# Nanobody variants against the anaerobic ribonucleoside-triphosphate reductase-activating protein

The target was the anaerobic ribonucleoside-triphosphate reductase-activating protein from Bacillaceae.

Target sequence: MTALNVAGVYHDSISNGEGWRSVLFVSGCPHRCKGCHNPNTWQQEFGSPYNEEEVFEQLTDNELLDGVTFSGGEPFLYTETLLPLARKIKEKGLNIWVYTGYVWEELLEHAENDLCTHQFLETIDVLVDGRFEIQKKDPSLKFRGSRNQRIIDVKASIKEGVLIELEE

Starting nanobody, numbered sequentially along the chain: EVQLVESGGGLVQPGGSLTLSCAASGFTFSTNYFAWYRQAPGKKRELVAYIRDNGYTKYMKSVKGRFTISRDNAKNSVYLQMNSLRAEDTAVYYCAAFSASSIEPYWGQGTLVTVSS

The predicted pose of the binder on its target:
């Protein structure tokens, strides 16, 4: 399995999802979007080695948090590694947002054949899907960089069997 | 230019009350989150309370029930009502503004609160 390196942990964020959040930035991104906000994370070797206990402590070292966001490179490269972390976060009563360069339909298709992907999706409250596309950049958008990206209510979408987007 | 100006600090006896104010200017007040932080000498700055743009609030455990954060969008002001003050609440209190469009928060200069007999 591909080793996870941590590009960074950010505290007290309101720009990486709704509410007061900590953000885990993973390294390694196959998308390599033109104009990417985090080009250093394209390289999987960037950052420091992942340690679940250490990262959990860093992410949740604020009793006032609303949730945690996974972002950076591509979190869905590391579903097996991130799943236990995500479960611990949910057990603390925190919600989870994930940013991905994949689209919802791709992740659902993959989840049909990969249990870790399916289980990781079930921990996610909100998914921001789609690659950053500079031709569709819109600075007025909240929590996304380009108009092709969607803010998805994961639990509702799974429950209803259709994509349900959150209002912006 | 974004500015945050705290006021209302001072010396107060244990069990007393104090209201801190934070006047904000230079940005759209209604869409920002605001927080009060405090820092005692020799200690890390800690988040005390925050208030979201929709009015939702959260408090650190040691102040919950004693402190109330509030905002007045018409006056571009954020407040911290501090009741039942204790010696442990002694610190410089900072107002901070958080915007979805900015990487770094904006900070005020701080106002000193001293709780002593």
């Amino acid at each position: 399995m591909t080793a996870l390196n941590v590009a960074g942990v950010y505290h007290d964020s309101i720009s990486n999802g709704e509410g007061w959040r900590s953000v885990l930035f993973v390294s390694g991104c196959p998308h390599r979007c033109k104009g990417c906000h985090n080009p250093n994370t394209w390289q999987q070797e960037f950052g420091s080695p992942y340690n679940e206990e250490e990262v959990f402590e860093q992410l949740t070292d604020n009793e006032l948090l609303d949730g945690v966001t996974f972002s950076g490179g591509e979190p869905f490269l590391y579903t097996e590694t991130l799943l236990p972390l995500a479960r611990k976060i949910k057990e603390k009563g925190l919600n989870i947002w994930v940013y991905t360069g994949y689209v919802w339909e791709e992740l659902l298709e993959h989840a049909e054949n990969d249990l870790c992907t399916h289980q990781f999706l079930e921990t996610i409250d909100v998914l921001v899907d789609g690659r950053f596309e500079i031709q569709k950049k819109d600075p007025s958008l909240k929590f996304r960089g380009s108009r092709n990206q969607r803010i998805i209510d994961v639990k509702a979408s799974i429950k209803e069997g259709v994509l349900i987007e959150l209002e912006e | 230019e974004v500015q945050l100006v705290e006021s209302g600090g001072g010396l107060v006896q244990p069990g007393g009350s104090l209201t801190l104010s934070c006047a904000a200017s230079g940005f759209t007040f209604s869409t920002n989150y605001f927080a009060w932080y405090r820092q005692a000498p020799g200690k890390k700055r800690e988040l005390v309370a925050y208030i979201r743009d929709n009015g939702y609030t959260k408090y650190m455990k040691s102040v919950k029930g004693r402190f109330t954060i509030s905002r007045d969008n018409a006056k571009n002001s954020v407040y911290l009502q501090m009741n039942s003050l204790r010696a442990e609440d002694t610190a410089v209190y900072y107002c901070a503004a958080f915007s979805a469009s900015s990487i770094e928060p904006y900070w005020g200069q701080g106002t000193l609160v001293t709780v002593s007999s």

Every structure and binding effect described here was predicted by computation, and none was measured.

## CDR2 and the edge of CDR1

The first variant carried R52Y in CDR2, replacing an arginine that formed a salt bridge with target E18. There was reason to expect weaker binding from this substitution. The variant could not be placed reliably on the target, but a likely cause was that neutral tyrosine cannot pair with the glutamate's charge. The starting design remained the parent, meaning the best design so far, on which the next variant was built.

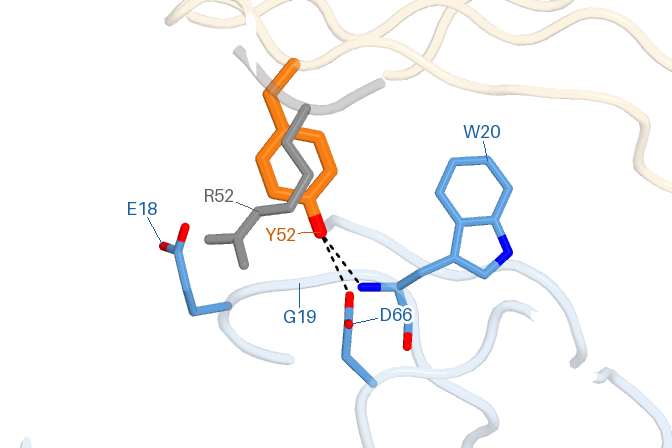
R52Y, with the old side chain in gray, the new one in orange, and target E18, G19, W20 and D66 in blue. Only one of the repeated predictions is pictured each time, with dashes for its possible hydrogen bonds; the description keeps to bonds found in a majority of the models.

T31D changed a CDR1 threonine that had no lasting contact with the target. Predicted affinity seemed about the same as the parent's. The aspartate also stayed clear of the target, which probably explained why the added charge mattered so little. It was not kept.

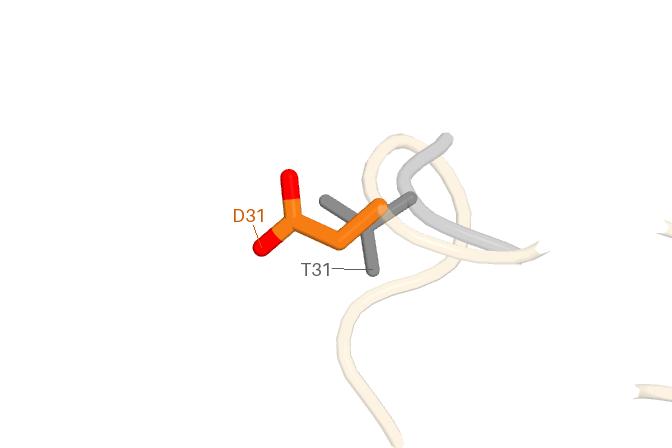
T31D, with no target residue near enough to be drawn.

## The CDR3 and CDR2 contacts

A100Y and I103M were made together in CDR3, where A100 only grazed target I14 and S15 and I103 had no stable contact. With these substitutions, predicted affinity rose sharply, and the variant became the parent. Y100 lay against target I14, K142 and F143, while M103 still found no regular partner. The ring plausibly covered a nonpolar patch, including the lysine's hydrocarbon stem, that alanine was too short to reach, although this variant alone could not divide the credit.

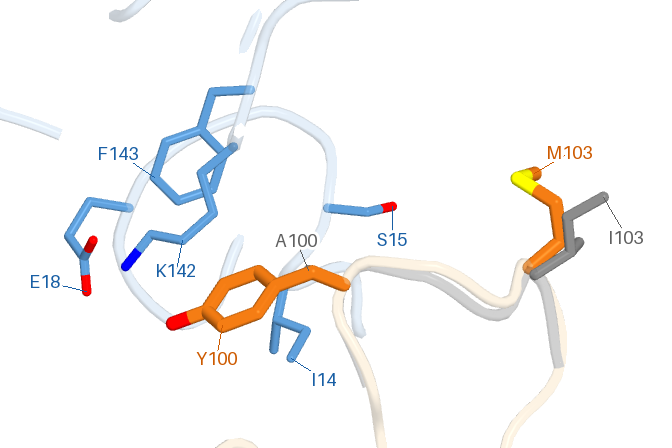
A100Y and I103M, with target I14, S15, E18, K142 and F143.

Y100W enlarged the ring that rested on target I14, K142 and F143. Judged against the parent, the modelled hold was neither firmer nor looser, and tyrosine stayed. The tryptophan settled against target S140, L141 and K142, apparently trading one stretch of surface for another of similar value.

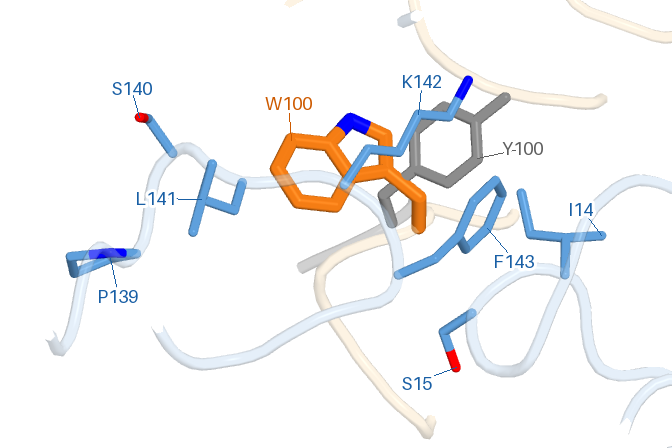
Y100W, with target I14, S15 and the stretch from P139 to F143.

R52L and Y100L put leucines in place of the arginine, which in this parent paired with target E18 and D66, and the tyrosine on target I14, K142 and F143. This sequence was predicted to bind far more loosely and was dropped. No trustworthy binding geometry emerged. Losing the charge pairing, the aromatic surface or both could have been responsible.

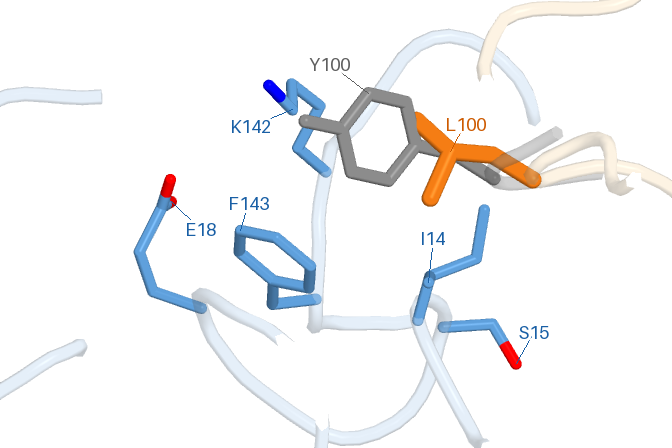
Y100L, with target I14, S15, E18, K142 and F143.

Y56W altered a CDR2 tyrosine that just brushed target D66. Binding was expected to be neither stronger nor weaker, so the parent stood. The tryptophan made no persistent contact, suggesting that a larger ring had little to rest on at this edge of the site.

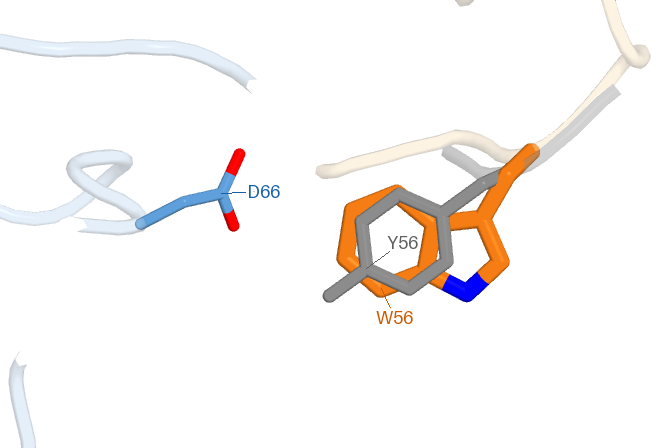
Y56W, with target D66.

S99G and Y100F changed neighbors in CDR3: a serine in light contact with target I14 and S15, and the tyrosine on target I14, K142 and F143. Computed affinity came out lower than the parent's, and the pair was discarded. G99 only skimmed target I14, while F100 met target S15, K142 and F143 but left I14. Binder Y33 also lost its hydrogen bond to the backbone of target G19. Glycine may have loosened the loop, or the missing tyrosine hydroxyl may have changed how the ring sat; the effects could not be separated.

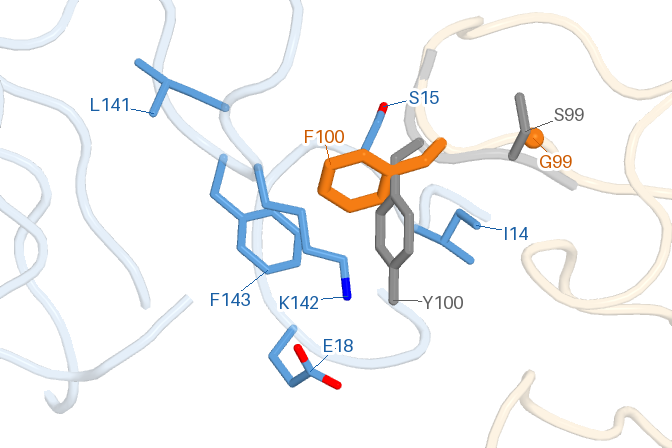
S99G and Y100F, with target I14, S15, E18, L141, K142 and F143.

K58T was combined with Y100R. In CDR2, K58 lay along target L64, hydrogen-bonded to the backbone of L65 and formed a salt bridge with D66, while binder Y100 covered target I14, K142 and F143. Compared with the parent, the predicted hold was far looser, and neither substitution was kept. T58 retained only the contact with target L64, and binder K61 stopped resting on target E63. R100 touched target I14 and F143 and gained a salt bridge with E18, but brought its positive charge close to target K142. Both that repulsion and the loss of the binder lysine's polar contacts were plausible costs.

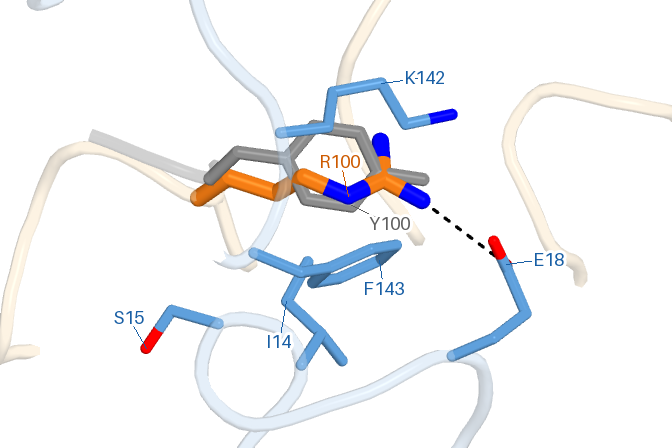
Y100R, with target I14, S15, E18, K142 and F143.

K58F replaced only the lysine that engaged target L64, L65 and D66. The resulting sequence bound much more loosely in the prediction and was set aside. Phenylalanine found no stable contact, even with the leucines. Binder Y33 lost its contacts with target G19 and binder A35 left target W20, although binder Y37 and M103 gained packing on target D12 and F25, respectively. This acidic target loop seemed to favor lysine's combination of a flexible nonpolar stem and a charged tip.

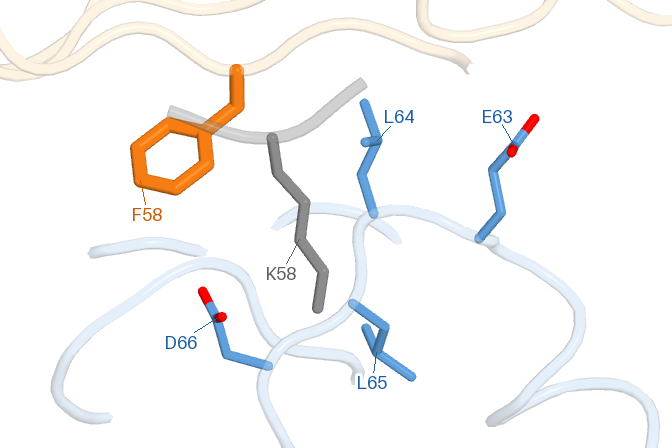
K58F, with target E63, L64, L65 and D66.

## The surface around target I14 and W20

Y33R came with Y56F. In CDR1, Y33 sat against target I14, G19 and W20 and hydrogen-bonded to E18 and the G19 backbone, whereas binder Y56 scarcely reached target D66. With this pair, predicted affinity fell steeply, and the parent was retained. The complex was too uncertain for its contacts to be read. Since position 56 had tolerated tryptophan, losing the ring at 33 was the likelier cause, though Y33R was not tested alone.

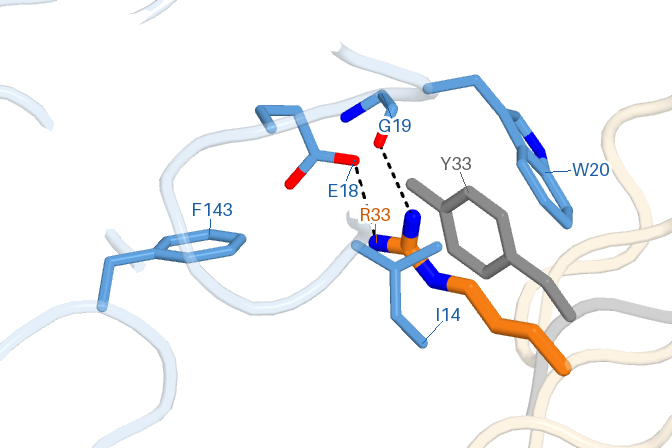
Y33R, with target I14, E18, G19, W20 and F143.

Y100M exchanged the CDR3 ring on target I14, K142 and F143 for a flexible nonpolar chain. Against the parent, the modelled hold was looser, so tyrosine stayed. Methionine reached the same residues plus target S15, and binder D53 gained a salt bridge with target K142, so the contacts did not explain the loss. Perhaps a rigid, flat ring fitted the patch better and gave up less freedom on binding.

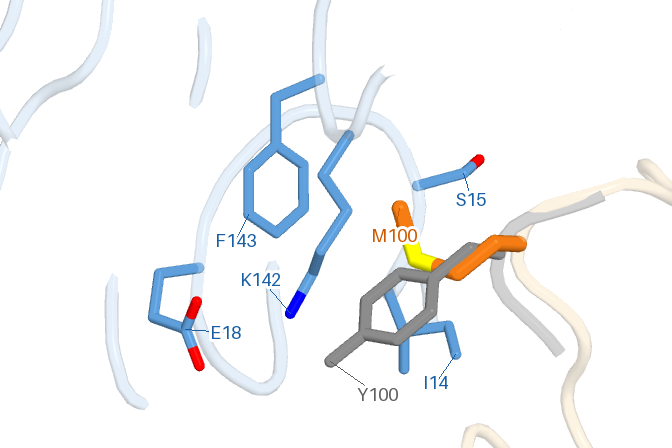
Y100M, with target I14, S15, E18, K142 and F143.

A35W put a bulky side chain where a CDR1 alanine had touched target W20. There was reason to expect much weaker binding, and the variant was dropped. No dependable arrangement of the complex was found. The space beside target W20 was probably too small for another tryptophan.

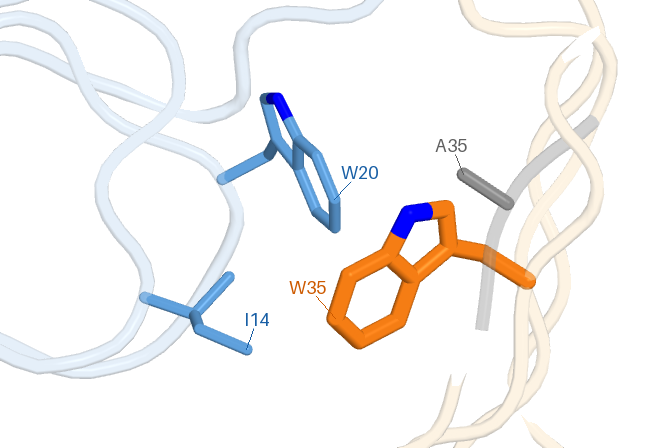
A35W, with target I14 and W20.

A35F placed a smaller ring at the same alanine next to target W20. Predicted affinity appeared lower than the parent's, and alanine stayed. F35 still touched target W20, but contacts changed around it. Binder R52, D53 and K58 gained interactions with target G19, K142 and the L64 backbone, respectively. In the binder's framework, Y37 lost its hydrogen bond to target D12, and K61 lost its contacts with target E63. Together with A35W, this suggested that extra bulk disturbed the fit, and that more bulk cost more.

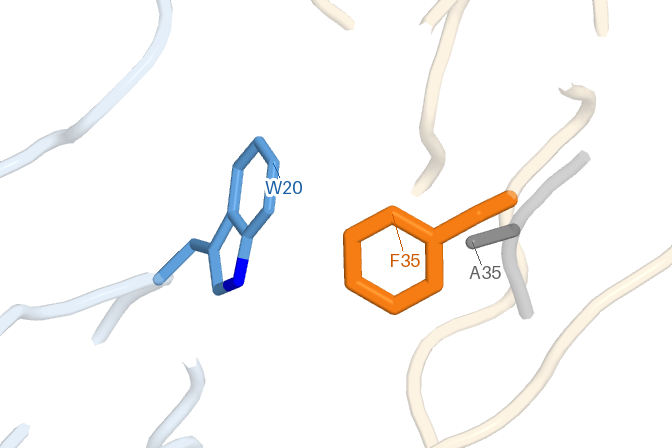
A35F, with target W20.

Y100A and E104G shortened the tyrosine on target I14, K142 and F143 and removed the side chain of a CDR3 glutamate that had no regular partner. This double substitution lowered computed affinity and was not carried forward. A100 merely grazed target I14 and S15, and G104 made no lasting contact. Uncovering the patch was the likely cause, though glycine could also have affected the loop.

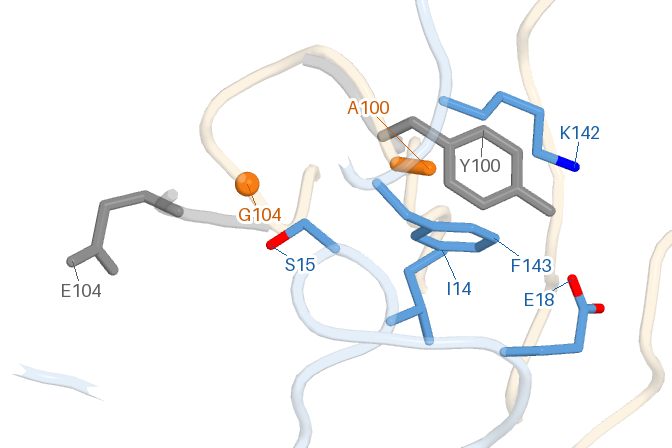
Y100A and E104G, with target I14, S15, E18, K142 and F143.

Y33W replaced the CDR1 tyrosine that lay on target I14, G19 and W20 and hydrogen-bonded to E18 and the G19 backbone. Judged against the parent, the predicted hold was firmer, and this variant became the new parent. W33 covered the same residues without those hydrogen bonds. Binder K58 gained a hydrogen bond to the backbone of target L64 and binder M103 reached target F25, while binder A35 lost contact with target W20. A broader aromatic face was apparently worth more here than the tyrosine's polar contacts.

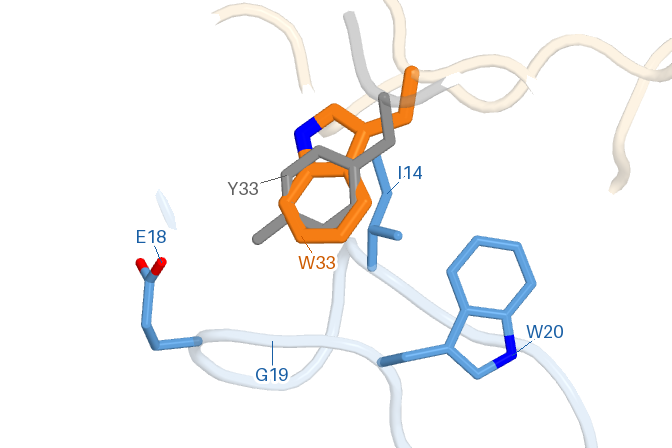
Y33W, with target I14, E18, G19 and W20.

## CDR3 along target Y10 to S15

F98D put an acidic residue in place of the CDR3 phenylalanine that rested on target D12, I14 and W20. The sequence was predicted to bind far more loosely and was rejected. The binder shifted, leaving D98 in only faint contact with target S15. Binder W33 came away from target W20, and binder Y50 from target L64. New contacts, including binder L47 on target D12 and a salt bridge from binder D53 to target K142, did not compensate. Aspartate probably left a gap in the nonpolar center and may have been repelled by target D12.

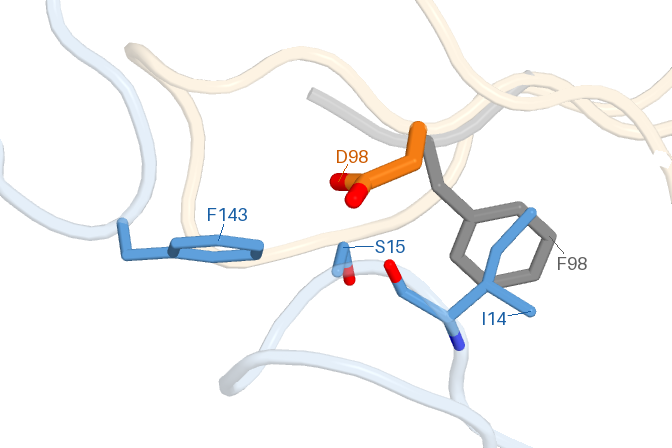
F98D, with the old binder laid onto the new pose and target I14, S15 and F143 drawn.

S99D and S102G changed two CDR3 serines, the first grazing target I14 and S15 and the second only S15. Binding was expected to stay about as strong, and the parent was kept. D99 made the same light contacts, G102 skimmed target Y10 and S15, and binder M103 came off target Y10 and F25. This hinted that neither the serines nor the methionine's packing contributed much.

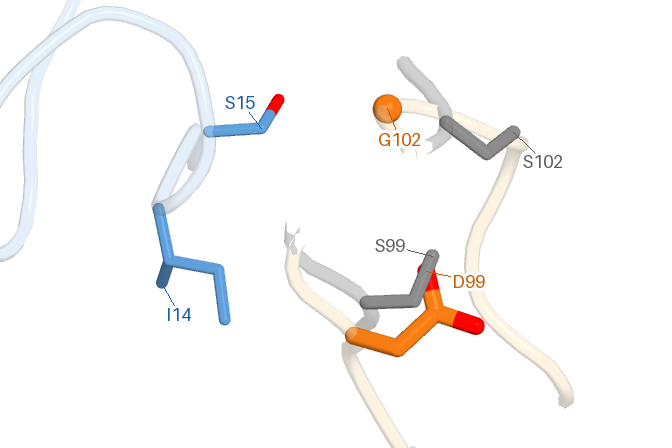
S99D and S102G, with target I14 and S15.

S102E added length and charge to the serine that brushed target S15. Modelled affinity seemed the same as the parent's, so serine stayed. The glutamate likewise only brushed target S15, presumably leaving its charge in solvent.

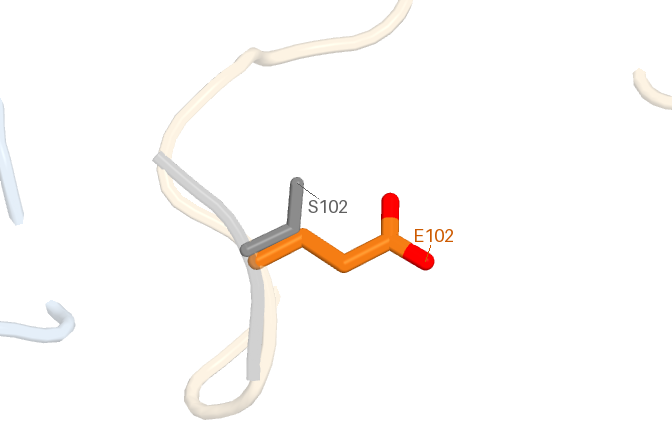
S102E, with no target residue close enough to be shown.

## The whole interface

The best design was the Y33W variant, which also carried A100Y and I103M. It was predicted to bind far better than the starting nanobody, and its interface was modelled with confidence.

Final sequence: EVQLVESGGGLVQPGGSLTLSCAASGFTFSTNWFAWYRQAPGKKRELVAYIRDNGYTKYMKSVKGRFTISRDNAKNSVYLQMNSLRAEDTAVYYCAAFSYSSMEPYWGQGTLVTVSS

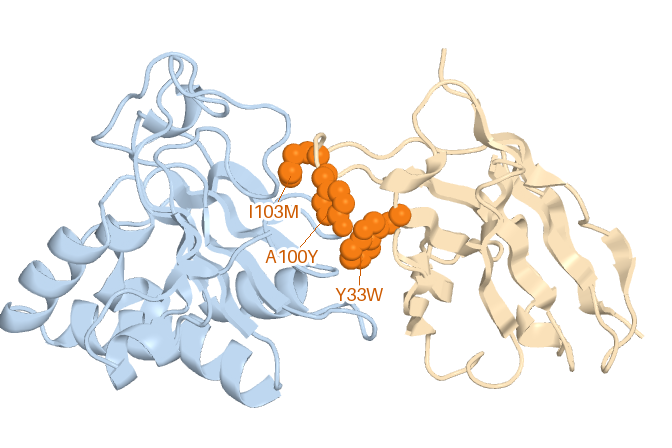
The final complex, with the target in pale blue, the binder in pale orange and the side chains that differ from the start as orange spheres.

The predictions favored an aromatic center over target I14 and W20, with tryptophan at binder position 33 and phenylalanine at 98. They also favored tyrosine or tryptophan at binder position 100, beside target K142. Binder L47 and Y50 spanned target W20 and L64, though neither was varied.

Around that center, the target's acidic loops favored long, positive side chains: binder R52 for target E18, and binder K58 for target D66 and the nearby backbone. The binder's framework added untested contacts from Y37, K44 and K61 to target D12, D61 and E63, respectively. Binder positions 31, 56, 99 and 102 each accepted a substitution without predicted gain, and the contribution of M103 was never isolated.

The predictions argued against putting a bulky ring at binder position 35, removing the positive charge at 52 or 58, or replacing the rings at 33, 98 and 100 with small, flexible or charged side chains.